# Replacements in a minibinder against bacterial gluconokinase

The surface this binder covers on bacterial gluconokinase is largely nonpolar. It runs from a loop near the target's N-terminus, across a strand, to neighbouring helices, and offers both hydrophobic side chains and exposed backbone groups. The binder is a 65-residue minibinder with two helices.

Target sequence: MVMPSESLTPMIPSIVVMGVSGTGKTTFGSALAAEMVMVFVDGDDLHPPANVAKMSAGIPLEDLDRIPWLEAVGAVLSSGGTVVACSALKRKYRDALRGFAPSVRFVHLRGMPSLIASRASSRIGHFMPPALVQSQLDTLELPEPDENVLELDIAAPVVDLVRMAASGLRNDHGSARQGLNVRG

Starting binder: MTELEKIFASIKMALKKIHEALIKLYIYFLKTSGEMMKKAKQALEEEAKFRDGVYRSMEEIEAAQ

The two are predicted to dock like this:
């Protein structure tokens, strides 16, 4: 008999970096992956061709379109040792990823709307309208306490965010130490 | 950093590069061939088991010191 929990529980659990656009998921995620000797993956790279075609044509994705994408993200997460940047704004998306990769941890990058708008505007070289930032925030279903999501405020420097994440994530699993202090 | 720590860091980096290469292969086949995508997914799963074994061995060696 196969023991699924052992075969589906990698020694080094994968991490999803979630949050609205403009919070710095790629910058933080890449730095966290480097710190933890993990592979960074942009979740948008995991869209199947049909989704890429729809997005290229300016057609919004529906929830049915997201199923194969979430499956692909889940397959990557379940291999362990990955940091995946994925907005994951609704709980149903986060729960789907947990279904594919039960050991996954989430890190939520959050901040004041004005800070998010400022950083998003700087990245694209144009003013980011407050209404666009607010629309993304309105879509966000904040992680609930039972989701055990690590909350990080983007006002802190990226190097400090990475240290806090690495410390907080290792503490939860009690696994091999890689030279970092473990809290708790 | 001790010589053992340097060796283990090198092994971890090599494992990360192999894992990254398999993820890139999975992404490539996800966009081009469903049959090969399934094979790439299976390879990713087998590599994950191998990588966990190497990490476990390194933990046992460190604990024995």
């Amino acid at each position: 008999m196969v023991m699924p929990s052992e075969s589906l529980t990698p020694m080094i659990p994968s991490i999803v970096v979630m949050g609205v656009s403009g919070t710095g998921k790629t910058t933080f995620g890449s730095a966290l992956a480097a710190e933890m000797v993990m592979v960074f993956v942009d979740g948008d790279d995991l869209h199947p061709p049909a989704n890429v075609a729809k997005m290229s044509a300016g057609i919004p994705l529906e929830d049915l379109d997201r199923i194969p994408w979430l499956e692909a993200v889940g397959a990557v997460l379940s291999s362990g040792g990955t940091v995946v940047a994925c907005s994951a704004l609704k709980r149903k998306y986060r729960d789907a990823l947990r279904g594919f990769a039960p050991s996954v941890r989430f890190v939520h990058l959050r901040g004041m709307p004005s800070l998010i708008a400022s950083r998003a505007s700087s990245r694209i070289g144009h003013f980011m309208p407050p209404a666009l930032v607010q629309s993304q925030l309105d879509t966000l279903e904040l992680p609930e306490p039972d989701e055990n999501v690590l909350e990080l405020d983007i006002a802190a420097p990226v190097v400090d965010l990475v240290r806090m994440a690495a410390s907080g994530l290792r503490n939860d699993h009690g696994s091999a130490r890689q030279g970092l202090n473990v809290r708790g | 950093m001790t010589e053992l720590e340097k060796i283990f860091a090198s092994i971890k980096m090599a494992l990360k590069k192999i894992h990254e290469a398999l993820i890139k292969l999975y992404i490539y086949f996800l966009k081009t061939s469903g049959e090969m995508m399934k094979k790439a997914k299976q390879a990713l799963e087998e590599e994950a088991k191998f990588r966990d074994g190497v990490y476990r061995s390194m933990e046992e060696i460190e604990a024995a010191q």

All structures and binding changes described here are computational predictions, not experimental observations. Each trial makes a replacement in the parent, the best design so far, and is compared with it.

## R56A

Problem: What happens when R56, in the binder's second helix, becomes alanine?

Solution: R56A is expected to be a much weaker binder. R56 lies against target M11, and the variant cannot be placed reliably. Arginine's long side chain may help hold this loop, though without a dependable structure that is only a guess. The starting design remains the parent.

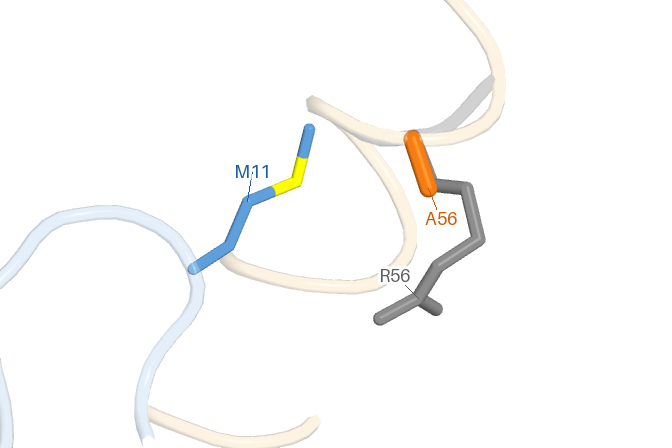
R56A laid onto the parent's pose near target M11, with the old side chain gray, the new one orange and target residues blue. The close-ups each come from a single predicted structure, whose polar contacts are dashed; the text goes by what most predictions agree on, which may be fewer bonds.

## L44D

Problem: How does the second helix respond to L44D?

Solution: The predicted effect is strongly negative. L44 rests against target S79, whereas the aspartate variant has no trustworthy binding geometry. A short, charged side chain probably pays to shed water here while offering little nonpolar surface. Leucine stays.

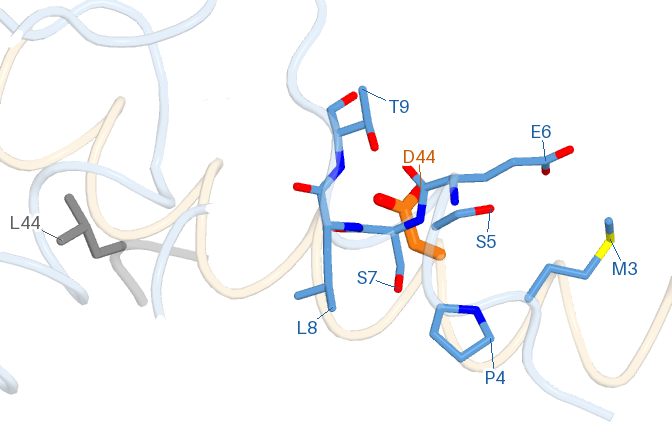
L44D laid onto the parent's pose, with target residues M3 through T9.

## I27F

Problem: What does an aromatic ring do at position 27 of the first helix?

Solution: I27F is far inferior by the score. I27 touches target L46, and with phenylalanine the binder's position becomes uncertain. Both side chains are hydrophobic, so the likely difficulty is fitting a larger, rigid ring. I27 is kept.

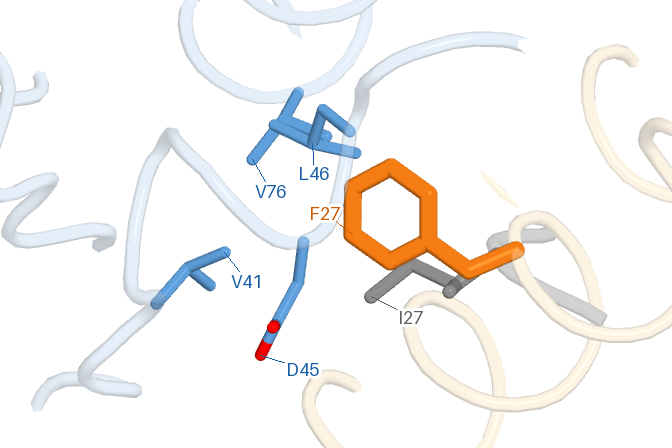
I27F laid onto the parent's pose, with target V41, D45, L46 and V76.

## S10E

Problem: What follows from S10E, early in the first helix?

Solution: S10E is predicted to strengthen binding. Neither serine nor glutamate makes steady contact with the target, and binder Y26 loses its contact with target A75, so the contacts do not explain the gain. Glutamate favors helices more than serine and might steady the fold. S10E joins the parent.

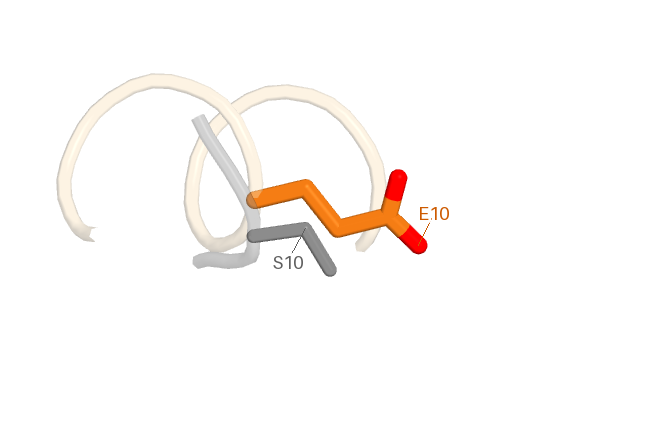
S10E, with no target residue close enough to be drawn.

## M13Q

Problem: How does polar glutamine compare with methionine at position 13 of the first helix?

Solution: M13Q leaves predicted binding about the same. M13 has no lasting target contact, and Q13 only grazes target V37, apparently too lightly to matter. The parent keeps methionine.

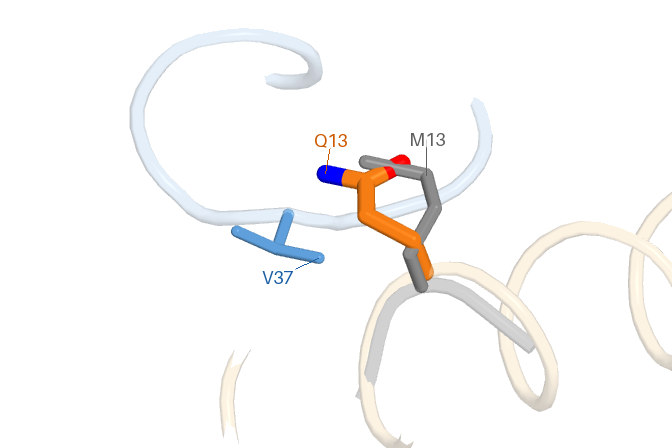
M13Q beside target V37.

## S33D

Problem: What comes of S33D, in the loop between the binder's helices?

Solution: The S33D variant is a better predicted binder. Neither residue holds a steady contact with the target, so the cause is unclear. Aspartate often suits turns and helix boundaries and could help set the loop's shape. The parent now carries S10E+S33D.

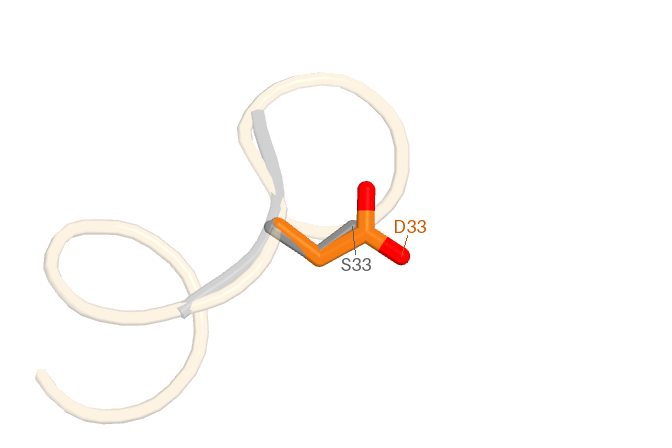
S33D, with no target residue close enough to be drawn.

## L30V

Problem: What does the smaller valine do at position 30, late in the first helix?

Solution: L30V is about level with the parent by the score. Leucine touches target L46 and A72, while valine reaches only L46. Binder K31 gives up its hydrogen bonds to the backbone of target D45 and H47 but forms a salt bridge with D45, and both K31 and I27 now lie against that aspartate. The gains and losses may cancel. L30 stays.

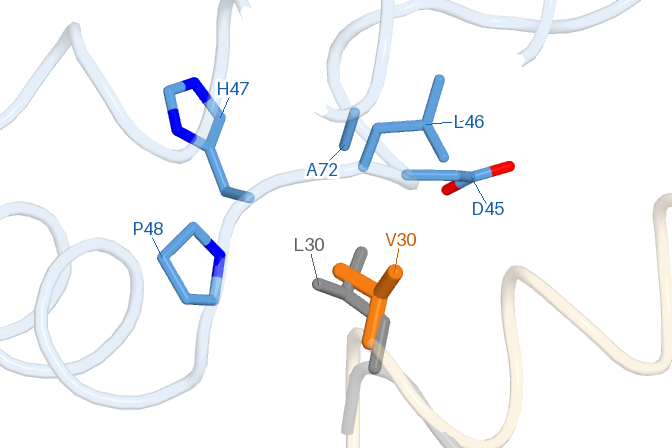
L30V with target D45, L46, H47, P48 and A72.

## A48I

Problem: How does the design fare with A48I in the second helix?

Solution: A48I is predicted to weaken binding. Isoleucine touches target S79 just as alanine does, but binder K41 loses contact with target A75. The added bulk may nudge the second helix away from the target. Alanine is retained.

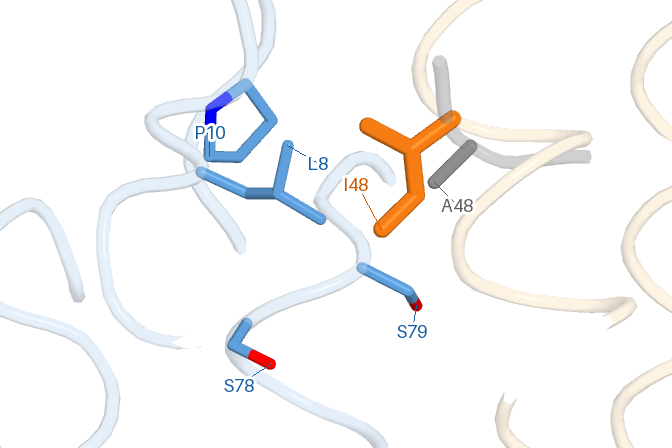
A48I with target L8, P10, S78 and S79.

## K31M

Problem: What if K31, late in the first helix, becomes uncharged methionine?

Solution: K31M is a far poorer predicted binder. Lysine hydrogen-bonds to the backbone of target D45 and H47, and the variant has no reliable placement. Methionine has similar reach but cannot donate a side-chain hydrogen bond, which suggests that this end of the helix needs a polar anchor. The parent is unchanged.

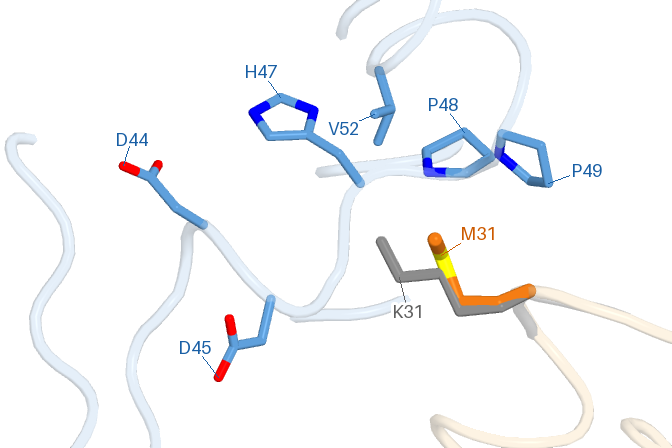
K31M laid onto the parent's pose, with target D44, D45, H47, P48, P49 and V52.

## H19S

Problem: What is the result of H19S, midway along the first helix?

Solution: The predicted effect is roughly neutral. Histidine touches target V39 and G81 and hydrogen-bonds to S79, while serine merely brushes V39. Those contacts seem dispensable, perhaps because histidine's hydrogen bond only replaces one with water. H19 remains in the parent.

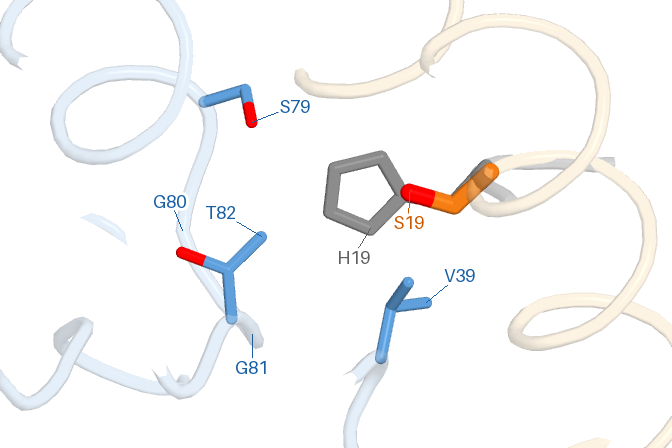
H19S with target V39, S79, G80, G81 and T82.

## R56A in the S10E+S33D parent

Problem: What does R56A do when made in the current parent?

Solution: This time R56A is expected to bind about as well as the parent. Alanine touches target M11, as arginine does. The large predicted loss in the starting design therefore does not show a fixed need for arginine. S10E+S33D may make the design more tolerant, though neither replacement can be credited alone. R56 stays.

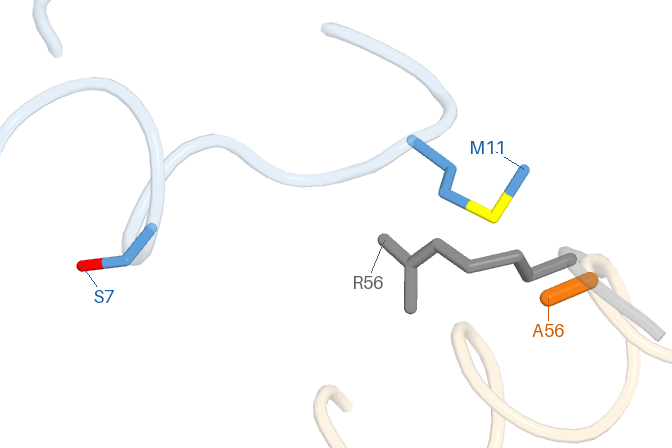
R56A with target S7 and M11.

## E20Q

Problem: How does removing the charge at position 20 of the first helix affect the design?

Solution: E20Q makes little difference to predicted binding. Glutamate and glutamine both lie against target V39. A contact with valine presumably relies on the side-chain carbons they share, leaving the charge unimportant. The replacement is not carried forward.

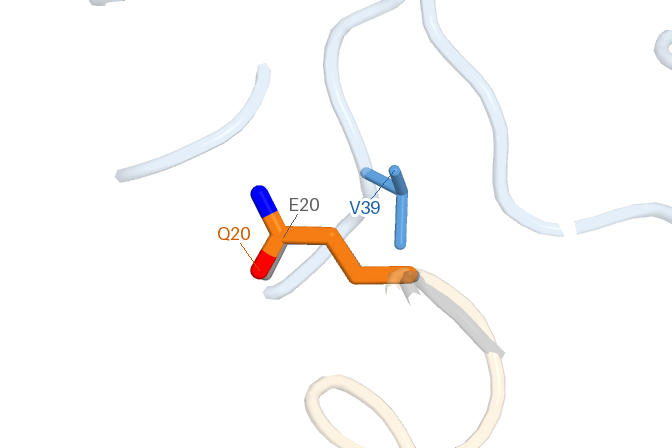
E20Q beside target V39.

## I23A

Problem: What happens with alanine at position 23 of the first helix?

Solution: I23A is predicted to weaken binding greatly. Isoleucine covers V39 and V41 on the target's strand, and the alanine variant finds no dependable position. A lone methyl group probably leaves too much of this hydrophobic patch unfilled. I23 is kept.

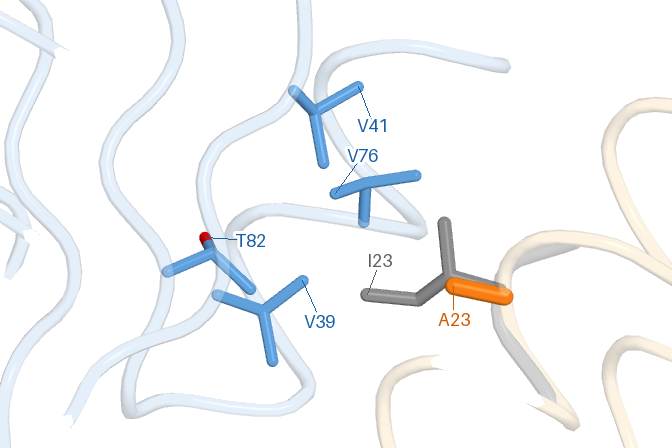
I23A laid onto the parent's pose, with target V39, V41, V76 and T82.

## S57L

Problem: What does leucine bring to position 57 of the second helix?

Solution: S57L scores much like the parent. Neither side chain engages the target steadily, so the added hydrophobic surface appears to have no partner. Serine stays.

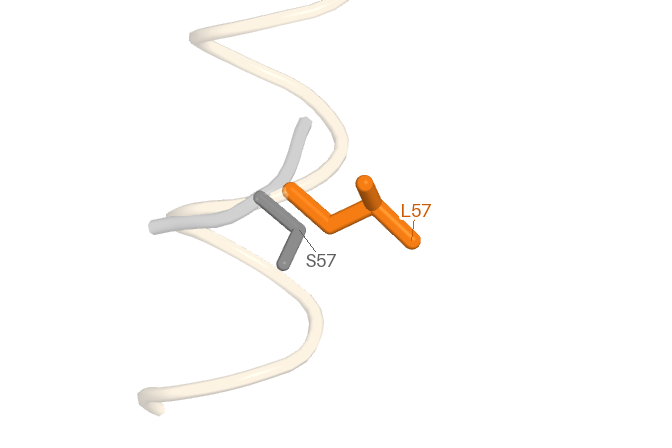
S57L, with no target residue close enough to be drawn.

## L44R

Problem: How does a positive charge fare at position 44 of the second helix?

Solution: L44R is expected to be a weaker binder. In place of leucine's contact with target S79, arginine touches V76 and hydrogen-bonds to the backbone of A75. Meanwhile binder H19 loses its hydrogen bond to S79, and binder Y26 and L30 both lose contact with target A72. Arginine seems to gain its contacts at the first helix's expense. Together with L44D, this suggests that the site disfavors either charge. Leucine is retained.

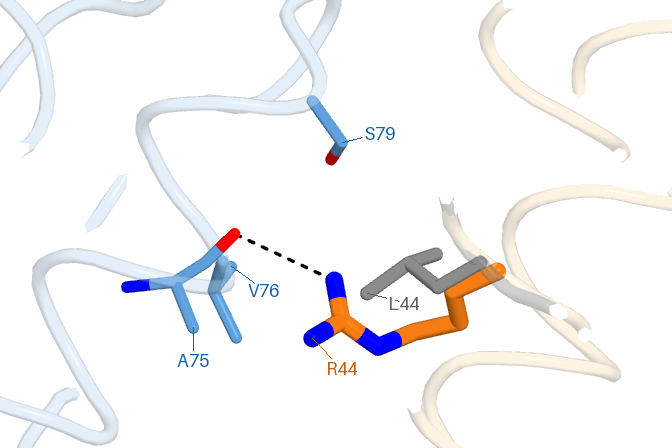
L44R with target A75, V76 and S79.

## I23V

Problem: What about valine at position 23 of the first helix?

Solution: I23V has essentially no predicted effect on binding. Isoleucine's contacts with target V39 and V41 shrink to a light touch on V41. Valine, unlike alanine, may still supply enough branched, nonpolar bulk to seat the helix. The parent keeps isoleucine.

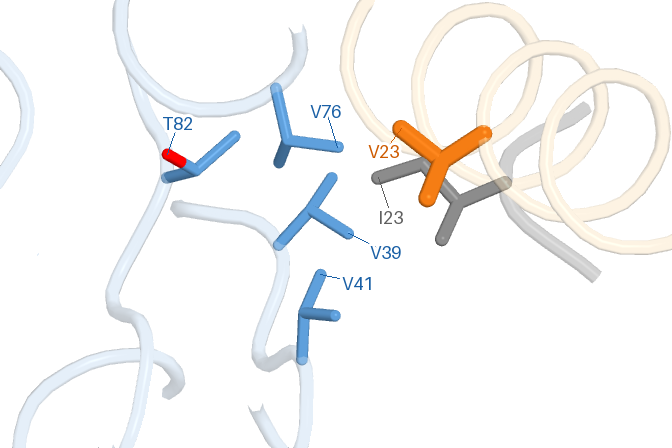
I23V with target V39, V41, V76 and T82.

## E59L

Problem: What follows from E59L, toward the binder's C-terminus?

Solution: The E59L variant is a comparable predicted binder. Glutamate rests against target M11, while leucine makes only glancing contact with it. A more hydrophobic side chain apparently gains nothing at this edge of the interface. E59 stays.

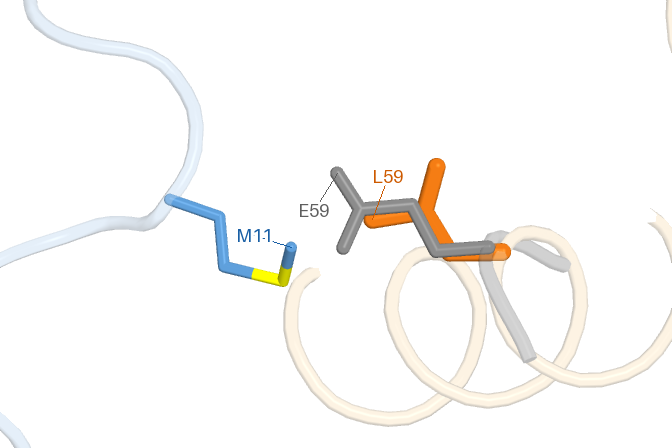
E59L beside target M11.

## The resulting design

The best design carries S10E+S33D. It is expected to be a much stronger binder than the starting design, and its interface is predicted with confidence.

Final binder: MTELEKIFAEIKMALKKIHEALIKLYIYFLKTDGEMMKKAKQALEEEAKFRDGVYRSMEEIEAAQ

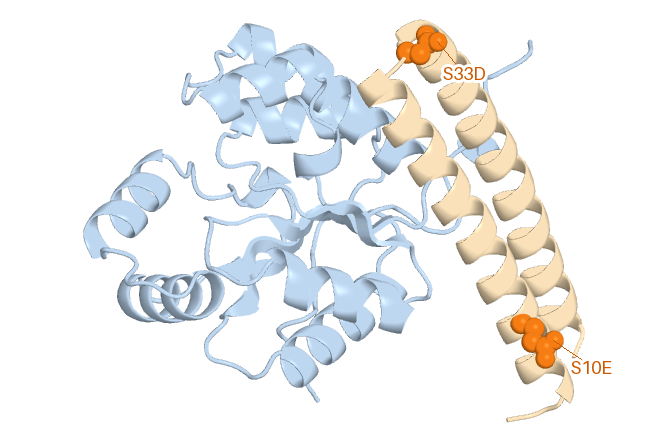
The whole final complex, with the target pale blue, the binder pale orange and the side chains of S10E+S33D as orange spheres.

## What this target wants from a binder

The predictions favor a first helix that lays nonpolar side chains of moderate size across target V39, V41 and L46. Binder position 23 takes isoleucine or valine, with alanine best avoided. Position 27 prefers isoleucine to phenylalanine, and position 30 accepts leucine or valine. Position 31 favors lysine over methionine, probably for its polar bonds around target D45 and H47.

On the second helix, facing target S79, the predictions favor leucine over aspartate or arginine at position 44, and small alanine over bulky isoleucine at 48.

Other modelled contacts go untested by replacement. Binder K16, R51 and D52 hydrogen-bond to the backbone of target M38, S79 and M11, respectively. Binder Y26 meets target L46, A72 and V76, while K41 touches target A75 and Y55 touches target I12.

Binder positions 13, 19, 20, 57 and 59 tolerate the replacements tried, and 56 accepts alanine only in the improved parent. Both predicted gains come from acidic residues, at 10 and 33, that make no steady target contact. The predictions thus favor preserving the fit of the central side chains and the lysine anchor while exploring positions outside the interface.